A protein surface made of strands and loops poses a mixed chemical problem. Exposed backbone groups need hydrogen-bond partners to replace the water they give up, charged side chains need compatible neighbours, and the nonpolar patches between them need cover. The site on this fibronectin type III domain-containing protein from Tenacibaculum ovolyticum presented all three demands side by side.

The target sequence: MKKIFYLFIFILSISCSNNSEELTDPKDNGGDSVIITDNSSGSTTCHKPHNLEVQNPTTNSTTCTWGDNNNSQLFNIEYGIRGFTLGNGTRVSAGSRYKEITGLNNSTEYDFYVRANCGGDLYSEWQGPHSFVTN

The starting design, a helical minibinder of 86 residues: DMSFRELMKDKEMRKFFIEYIEKAKKEKISEKELEKIKKKWIKLLKKKKKKLSDELFEDLIDLAETLNKKDAYRFMKNLEDFIYNN

The predicted pose of the binder on its target:
């Protein structure tokens, strides 16, 4: 019934672990977080994203990826020319642990930052900058 | 102000997302149909604007405007467990 449409979601479900470099790169990651505070209402538990990366850059786009320890479903990304001041860039939202950014200039260096929304007005600190270059 | 999770429990929002999920289970959503769905979502968000912080409202409008077909399917699947377990 849900088979056809879960193709990408199935990959994403499996990828939840992958996007974190789930191979336990940081040992701590495995023990710490899960615990206890998965109810996202644990007041000081809105952790900033980690392992910011880019994939598949083109002349005018890239896909930003990151890890998340909050089980968040909403993120803010802000990007701009390398060296831009956070607050002065272009903001976009993501509903997953990745976002494709388009409309970029070719052969241009950019930075991006990411933060998680953990519910209500509770946002993590921003993580970044992470630099990348378009083709 | 409503949190993102509280908004997903809103009666009109749940009805909207259930309707989209059920349609997506039956067939692939065309680009034209996705644009109609996104316009419906934006209209519903504007209706709820008063209950949302300015920041959350802007974030959700941007999400709705920039979702492509791949991202929309993923977002919908992530909401499915929440909708059916509540």
């Amino acid at each position: 019934m849900k088979k056809i449409f879960y193709l990408f979601i199935f990959i994403l479900s499996i990828s939840c672990s992958n996007n974190s470099e789930e191979l336990t790169d940081p040992k701590d990651n495995g023990g710490d977080s899960v615990i206890i505070t998965d109810n996202s209402s644990g007041s000081t538990t809105c952790h900033k994203p980690h392992n910011l990366e880019v994939q598949n850059p083109t002349t005018n786009s890239t896909t930003c990826t990151w890890g998340d320890n909050n089980n968040s479903q909403l993120f803010n990304i802000e990007y701009g020319i390398r060296g831009f001041t956070l607050g002065n860039g272009t903001r976009v939202s993501a509903g997953s642990r990745y976002k494709e950014i388009t409309g970029l200039n070719n052969s241009t260096e950019y930075d991006f930052y990411v933060r998680a929304n953990c519910g209500g007005d509770l946002y993590s600190e921003w993580q970044g900058p992470h630099s990348f270059v378009t083709n | 102000d409503m949190s993102f999770r509280e908004l997903m429990k809103d009666k009109e929002m749940r009805k909207f997302f259930i309707e989209y999920i059920e349609k997506a289970k039956k067939e692939k959503i065309s680009e034209k149909e996705l644009e109609k769905i996104k316009k419906k979502w934006i209209k519903l968000l504007k209706k709820k604007k008063k209950k949302l912080s300015d920041e959350l409202f802007e974030d959700l409008i941007d999400l709705a405007e920039t979702l492509n077909k791949k991202d929309a399917y993923r977002f919908m699947k992530n909401l499915e467990d929440f909708i059916y377990n509540n």

All structures and changes in binding described here were computed, and none was measured.

At the start, the binder's fourth helix lay against target residues including L74, N76, S93 and R115, while its fifth helix met target Q73, G95 and Y98 and the hydrophobic stretch near the target's N terminus. In each trial, a script made one substitution in the best design so far, called the reference.

## Trial 1: Y73→L

Y73→L, in the binder's fifth helix, came out about level with the reference in the prediction. The tyrosine had rested against target F5, whereas the smaller leucine found no lasting partner. That aromatic contact therefore seemed dispensable, but removing it brought no benefit, and the starting design remained the reference.

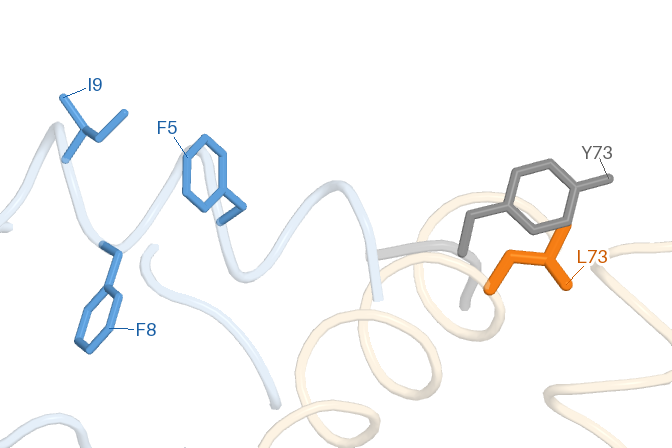
Y73→L, with the old side chain in gray, the new one in orange, and target F5, F8 and I9 in blue. Dashes in these pictures mark polar contacts in a single prediction; a bond that most other predictions lack is treated as absent in the text.

## Trial 2: K25→I

In the second helix, K25→I made little difference to the prediction. Lysine had lain against target K2, and isoleucine took a nonpolar partner, target I9. The binder shifted, so that its N78 met target S96 and hydrogen-bonded to the G95 backbone, while binder D71 lost its bond to target Y98. Gains and losses may have cancelled, and the substitution was not kept.

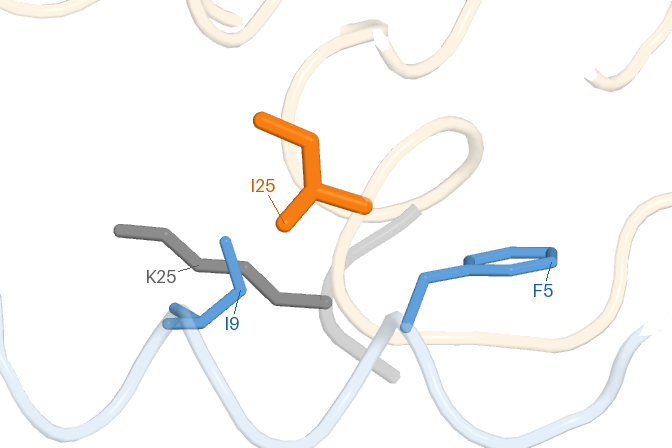
K25→I near target F5 and I9, with the old binder overlaid on the new pose.

## Trial 3: K28→W

The loop substitution K28→W also finished roughly even with the reference. Lysine had made no consistent contact, and tryptophan, for all its surface, only grazed target L7. A shift in pose separated binder D1 from the similarly charged target D121, without evident advantage. Lysine stayed.

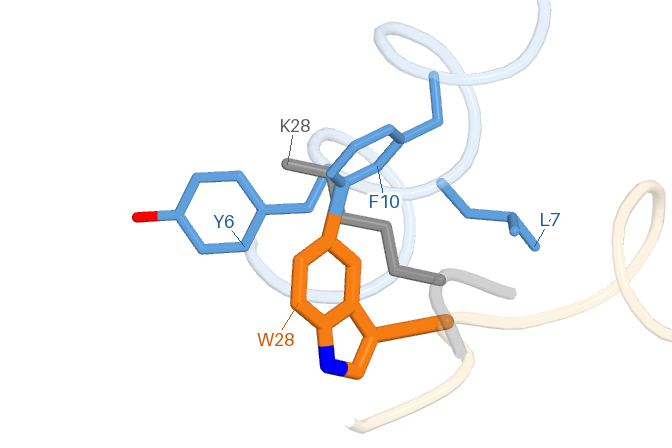
K28→W near target Y6, L7 and F10, with the old binder overlaid on the new pose.

## Trial 4: L63→R

With L63→R in the fourth helix, the design came out behind in the prediction. Leucine had covered target S93, A94 and G95, whose small size lets a nonpolar side chain approach the backbone. The arginine variant could not be placed reliably on the target. A long, charged side chain was plausibly hard to accommodate in such close quarters.

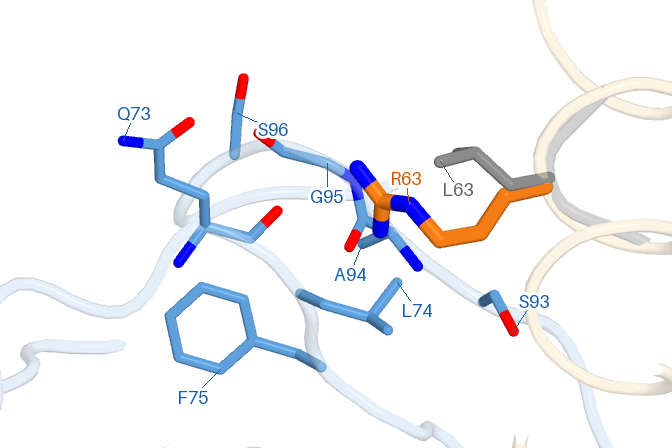
L63→R superimposed on the earlier pose, among target residues including L74, S93, A94 and G95.

## Trial 5: Y73→F

Y73→F, which removed the tyrosine's hydroxyl, left the prediction essentially unchanged. In a shifted pose, the ring lay against target L7, F10 and I11 instead of F5. Tyrosine, leucine and phenylalanine had now fared alike despite different contacts, suggesting that little depended on this position. The reference kept its tyrosine.

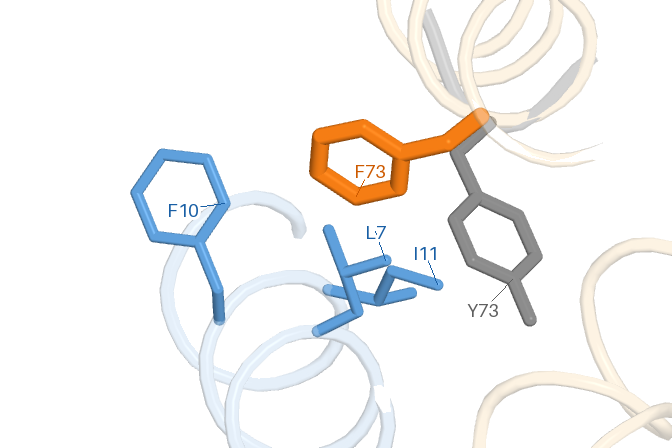
Y73→F beside target L7, F10 and I11, with the old binder overlaid on the new pose.

## Trial 6: E55→I

The fourth-helix substitution E55→I fell behind the reference in the prediction. Glutamate had formed a salt bridge with target R115 and leaned against target Y123. With isoleucine there was no trustworthy pose to inspect, but a hydrocarbon cannot pair with arginine's charge, so the missing bridge was a likely cause.

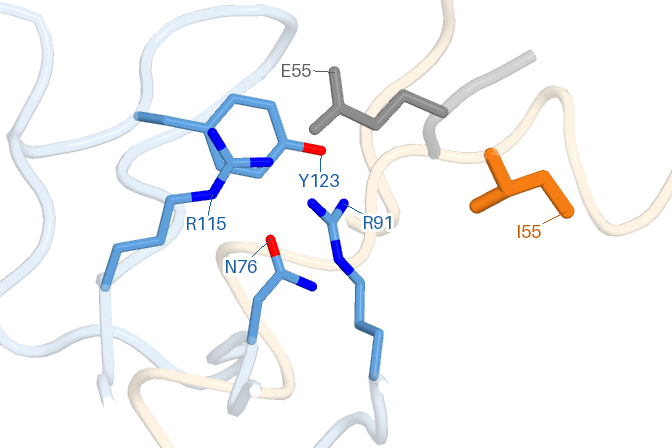
E55→I superimposed on the earlier pose, near target N76, R91, R115 and Y123.

## Trial 7: E55→L

E55→L came out far behind in the prediction. Again the partner for target R115 was gone, and again the binder's placement was uncertain. Leucine generally suits a helix better than isoleucine does, so poor helix formation was an unlikely explanation for both results. Together they pointed to a need for the negative charge.

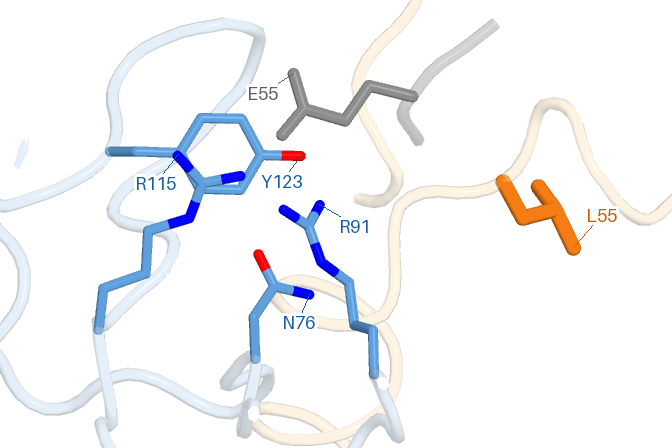
E55→L superimposed on the earlier pose, near target N76, R91, R115 and Y123.

## Trial 8: R74→V

The prediction put R74→V, in the fifth helix, about on a par with the reference. Arginine had lain against target Y98, while the short valine only brushed target S96 and Y98 as the pose moved. The arginine's packing apparently mattered little in this design, though valine offered no reason to replace it.

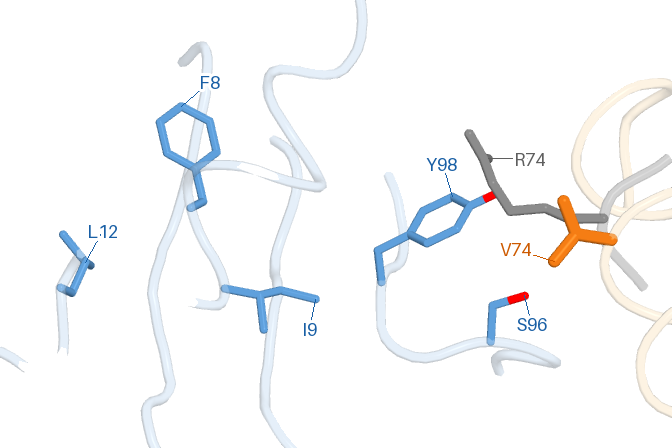
R74→V with target S96 and Y98, along with F8, I9 and L12.

## Trial 9: S3→Y

Near the binder's N terminus, S3→Y came out behind in the prediction. The small loop serine had sat against target G119, and the tyrosine variant yielded no dependable pose. A bulky ring may have been a poor fit so close to the target's loop. The starting design was still the reference.

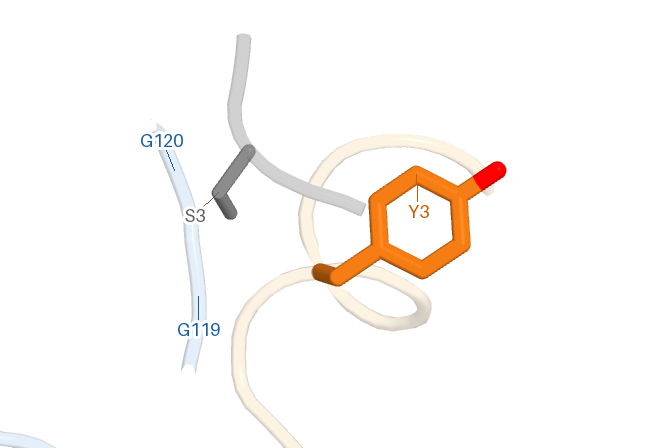
S3→Y superimposed on the earlier pose, beside target G119 and G120.

## Trial 10: L67→M

L67→M, in the loop between the fourth and fifth helices, came out far ahead in the prediction. Leucine had made no persistent contact, and methionine only skimmed target K99. Elsewhere, binder N78 gained hydrogen bonds to the backbone of target S72 and G95, while binder D71 lost its bond to target Y98.

Methionine's own contact did not explain so large a gain. Its flexible, unbranched side chain may have let the neighbouring helix settle differently. This design became the reference.

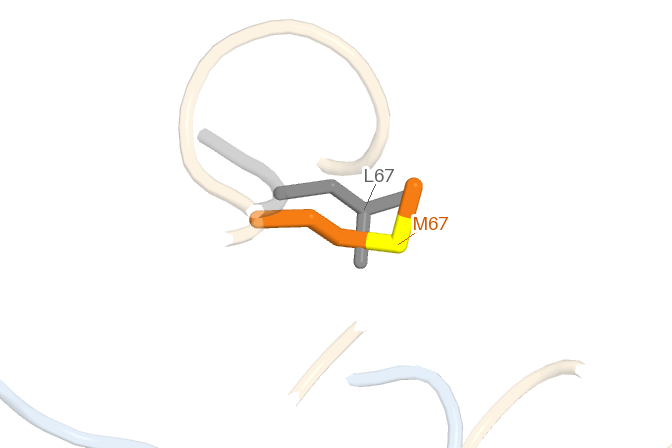
L67→M, with no target residue near enough to be drawn.

## Trial 11: S3→Y

Repeated on the design carrying M67, S3→Y landed far behind in the prediction. Where serine had touched target G119, tyrosine lay against target Q73 and L74 and hydrogen-bonded to the Q73 backbone. The binder moved, bringing its A24 and Y73 against target F5 and restoring the bond from its D71 to target Y98.

However, binder L60 came off target L74, binder F75 left target G95, and binder N78 lost its bond to target S72. Making room for the ring seemed to cost more than the new contacts returned.

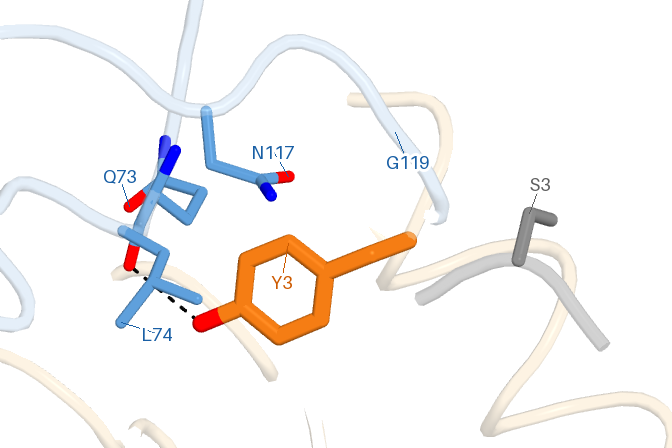
S3→Y near target Q73, L74, N117 and G119, with the old binder overlaid on the new pose.

## Trial 12: D71→S

D71→S, early in the fifth helix, put the design behind in the prediction. Aspartate had made only glancing contact with target Y98, K99 and E100. Serine settled against Y98, but the pose changed and binder N68 lost a hydrogen bond to target E100. That loss, or the removal of a negative charge near target K99, could have accounted for the setback.

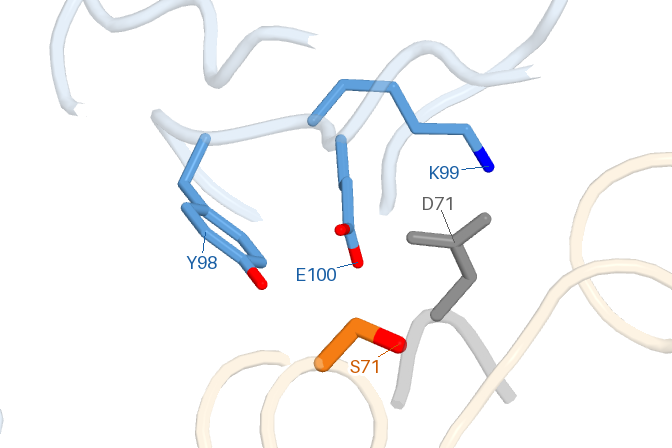
D71→S beside target Y98, K99 and E100.

## Trial 13: D62→E

Lengthening an acid in the fourth helix, D62→E, came out behind in the prediction. Glutamate preserved aspartate's hydrogen bond to the backbone of target S93, and added packing against target V92 and a salt bridge with target K99. Those local gains did not explain the outcome. The bond from binder N68 to target E100 disappeared again, which may have outweighed them.

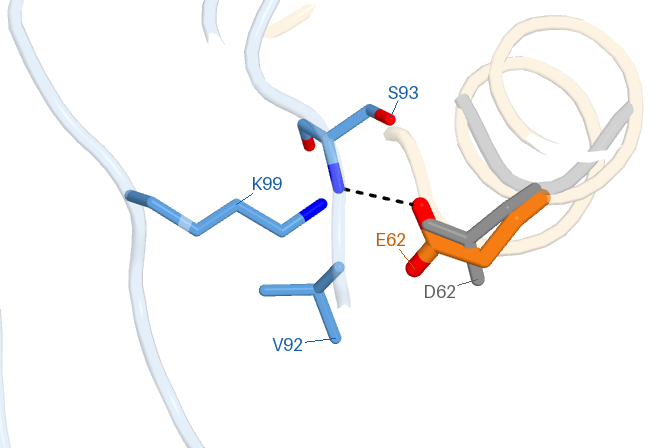
D62→E near target V92, S93 and K99, with the old binder overlaid on the new pose.

## Trial 14: L79→F

The prediction placed L79→F, in the fifth helix, far behind the reference. Leucine had fitted against target Q73, but the larger phenylalanine hardly met it. In the altered pose, binder D71 gained a hydrogen bond to target Y98, while binder N68 and N78 lost theirs to target E100 and S72, respectively. The rigid ring probably could not reproduce leucine's fit.

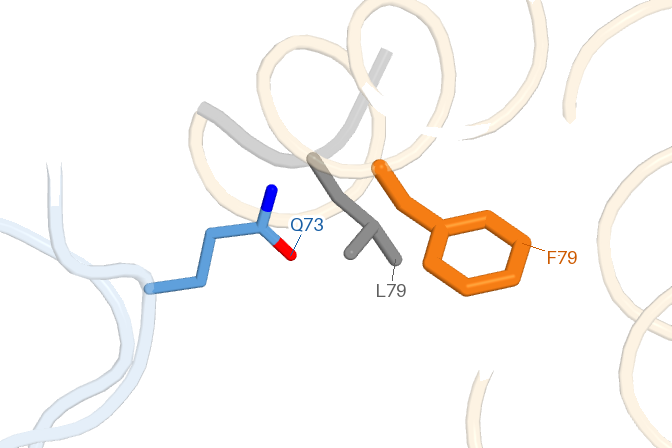
L79→F beside target Q73.

## Trial 15: D71→E

With D71→E, the design came out far ahead in the prediction. Aspartate had only just reached target Y98, K99 and E100. Glutamate packed against Y98 and K99, formed a salt bridge with K99 and hydrogen-bonded to the E100 backbone. The pose shifted, and binder N78 gave up its bond to target S72.

Read alongside the serine result, this suggested that the position needed both charge and reach, with one extra methylene carrying the carboxylate to its partners. E71 joined M67 in the new reference.

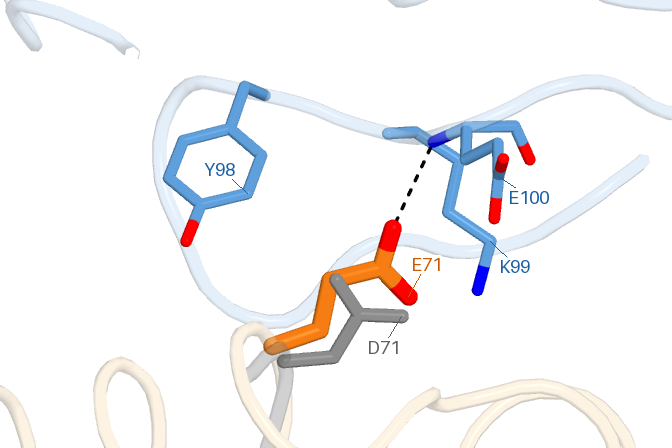
D71→E beside target Y98, K99 and E100, with the old binder overlaid on the new pose.

## Trial 16: R5→K

R5→K, in the first helix, came out neither ahead nor behind in the prediction. Arginine had lightly touched target N70, N71 and C118, and lysine brushed only C118. The backbone of binder K70 gained a hydrogen bond to target Y98, while binder N78 lost its bond to target G95. Either positive side chain seemed acceptable at this loosely engaged position, and arginine was retained.

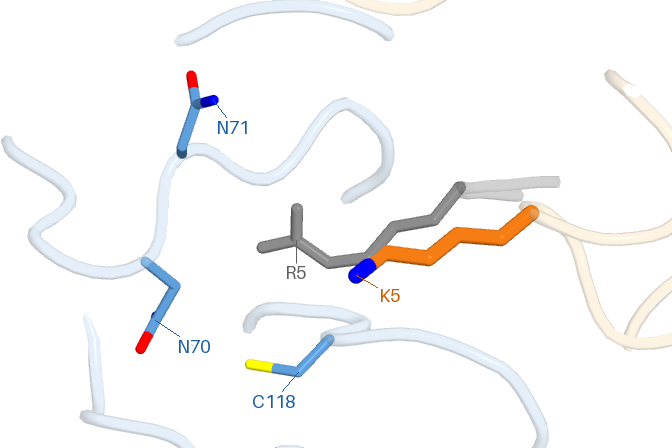
R5→K near target N70, N71 and C118.

## Trial 17: D59→E

In the fourth helix, D59→E roughly tied with the reference in the prediction. Both acids hydrogen-bonded to target N76 and, through their own backbone, to target S93. Glutamate added a bond to target Y123 and packed against it and N76, but the pose moved and binder E55 lost a salt bridge with target R91. The exchange appeared to be even, and aspartate stayed.

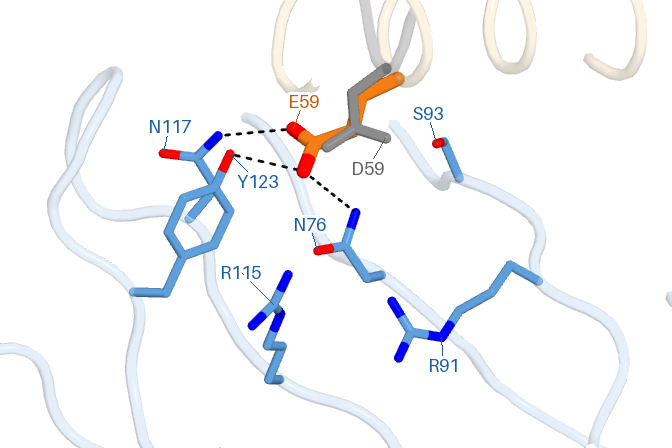
D59→E among target residues including N76, R91, S93 and Y123.

## Trial 18: F75→N

F75→N, in the fifth helix, left the design about level in the prediction. Phenylalanine had covered target G95. Asparagine kept that contact and hydrogen-bonded to the backbone of target G95 and S96 and to the S96 side chain. As the pose adjusted, binder D62 gained a bond to target S93, and binder N78 one to the backbone of target S72. The new bonds may only have repaid the cost of taking polar groups out of water, and the substitution was not adopted.

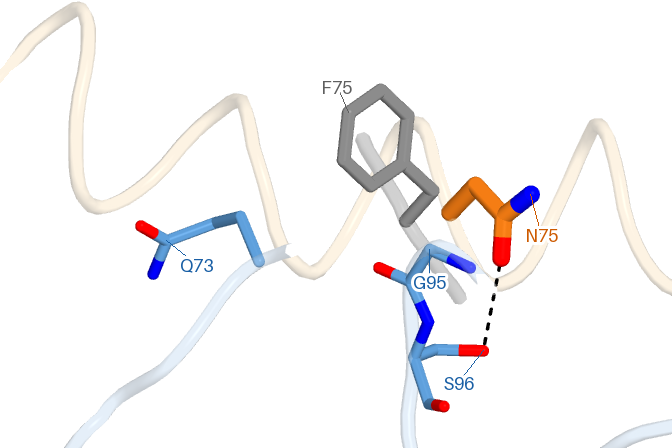
F75→N beside target Q73, G95 and S96.

## What the predictions favor

The best design carried L67→M and D71→E. It came out far ahead of the start in the prediction, with a confidently modelled interface.

Its sequence: DMSFRELMKDKEMRKFFIEYIEKAKKEKISEKELEKIKKKWIKLLKKKKKKLSDELFEDLIDLAETMNKKEAYRFMKNLEDFIYNN

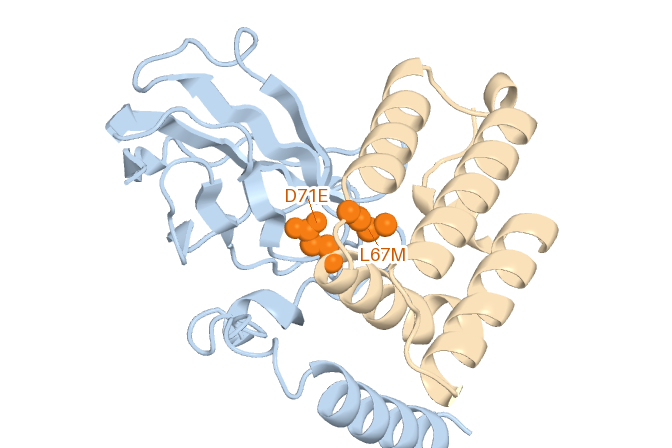
The whole final complex, with the target in pale blue, the binder in pale orange, and binder M67 and E71 as orange spheres.

Against this target, the predictions favor well-placed acids: glutamate at binder position 55, facing target R91 and R115, and glutamate at 71, reaching target K99 and the E100 backbone. They also favor methionine at binder position 67, although its role appeared indirect. Hydrogen bonds from binder D59, D62, T66, N68 and N78 supported the modelled interface, with either acid tolerated at 59 and the shorter one preferred at 62.

For close packing, they favor leucine at binder position 63 over target S93 to G95, leucine at 79 against target Q73, and a small residue at 3. Binder F4 and L60 covered target L74 but were never varied, while binder position 75 accepted either a ring or a hydrogen-bonding amide. The substitutions tried at binder positions 5, 25, 28, 73 and 74 changed little.

On the binder, the predictions argue against nonpolar replacements at 55, arginine at 63, serine at 71, and aromatic rings at 3 or 79. They favor side chains whose length and charge fit their partners while leaving most of the surrounding interface intact.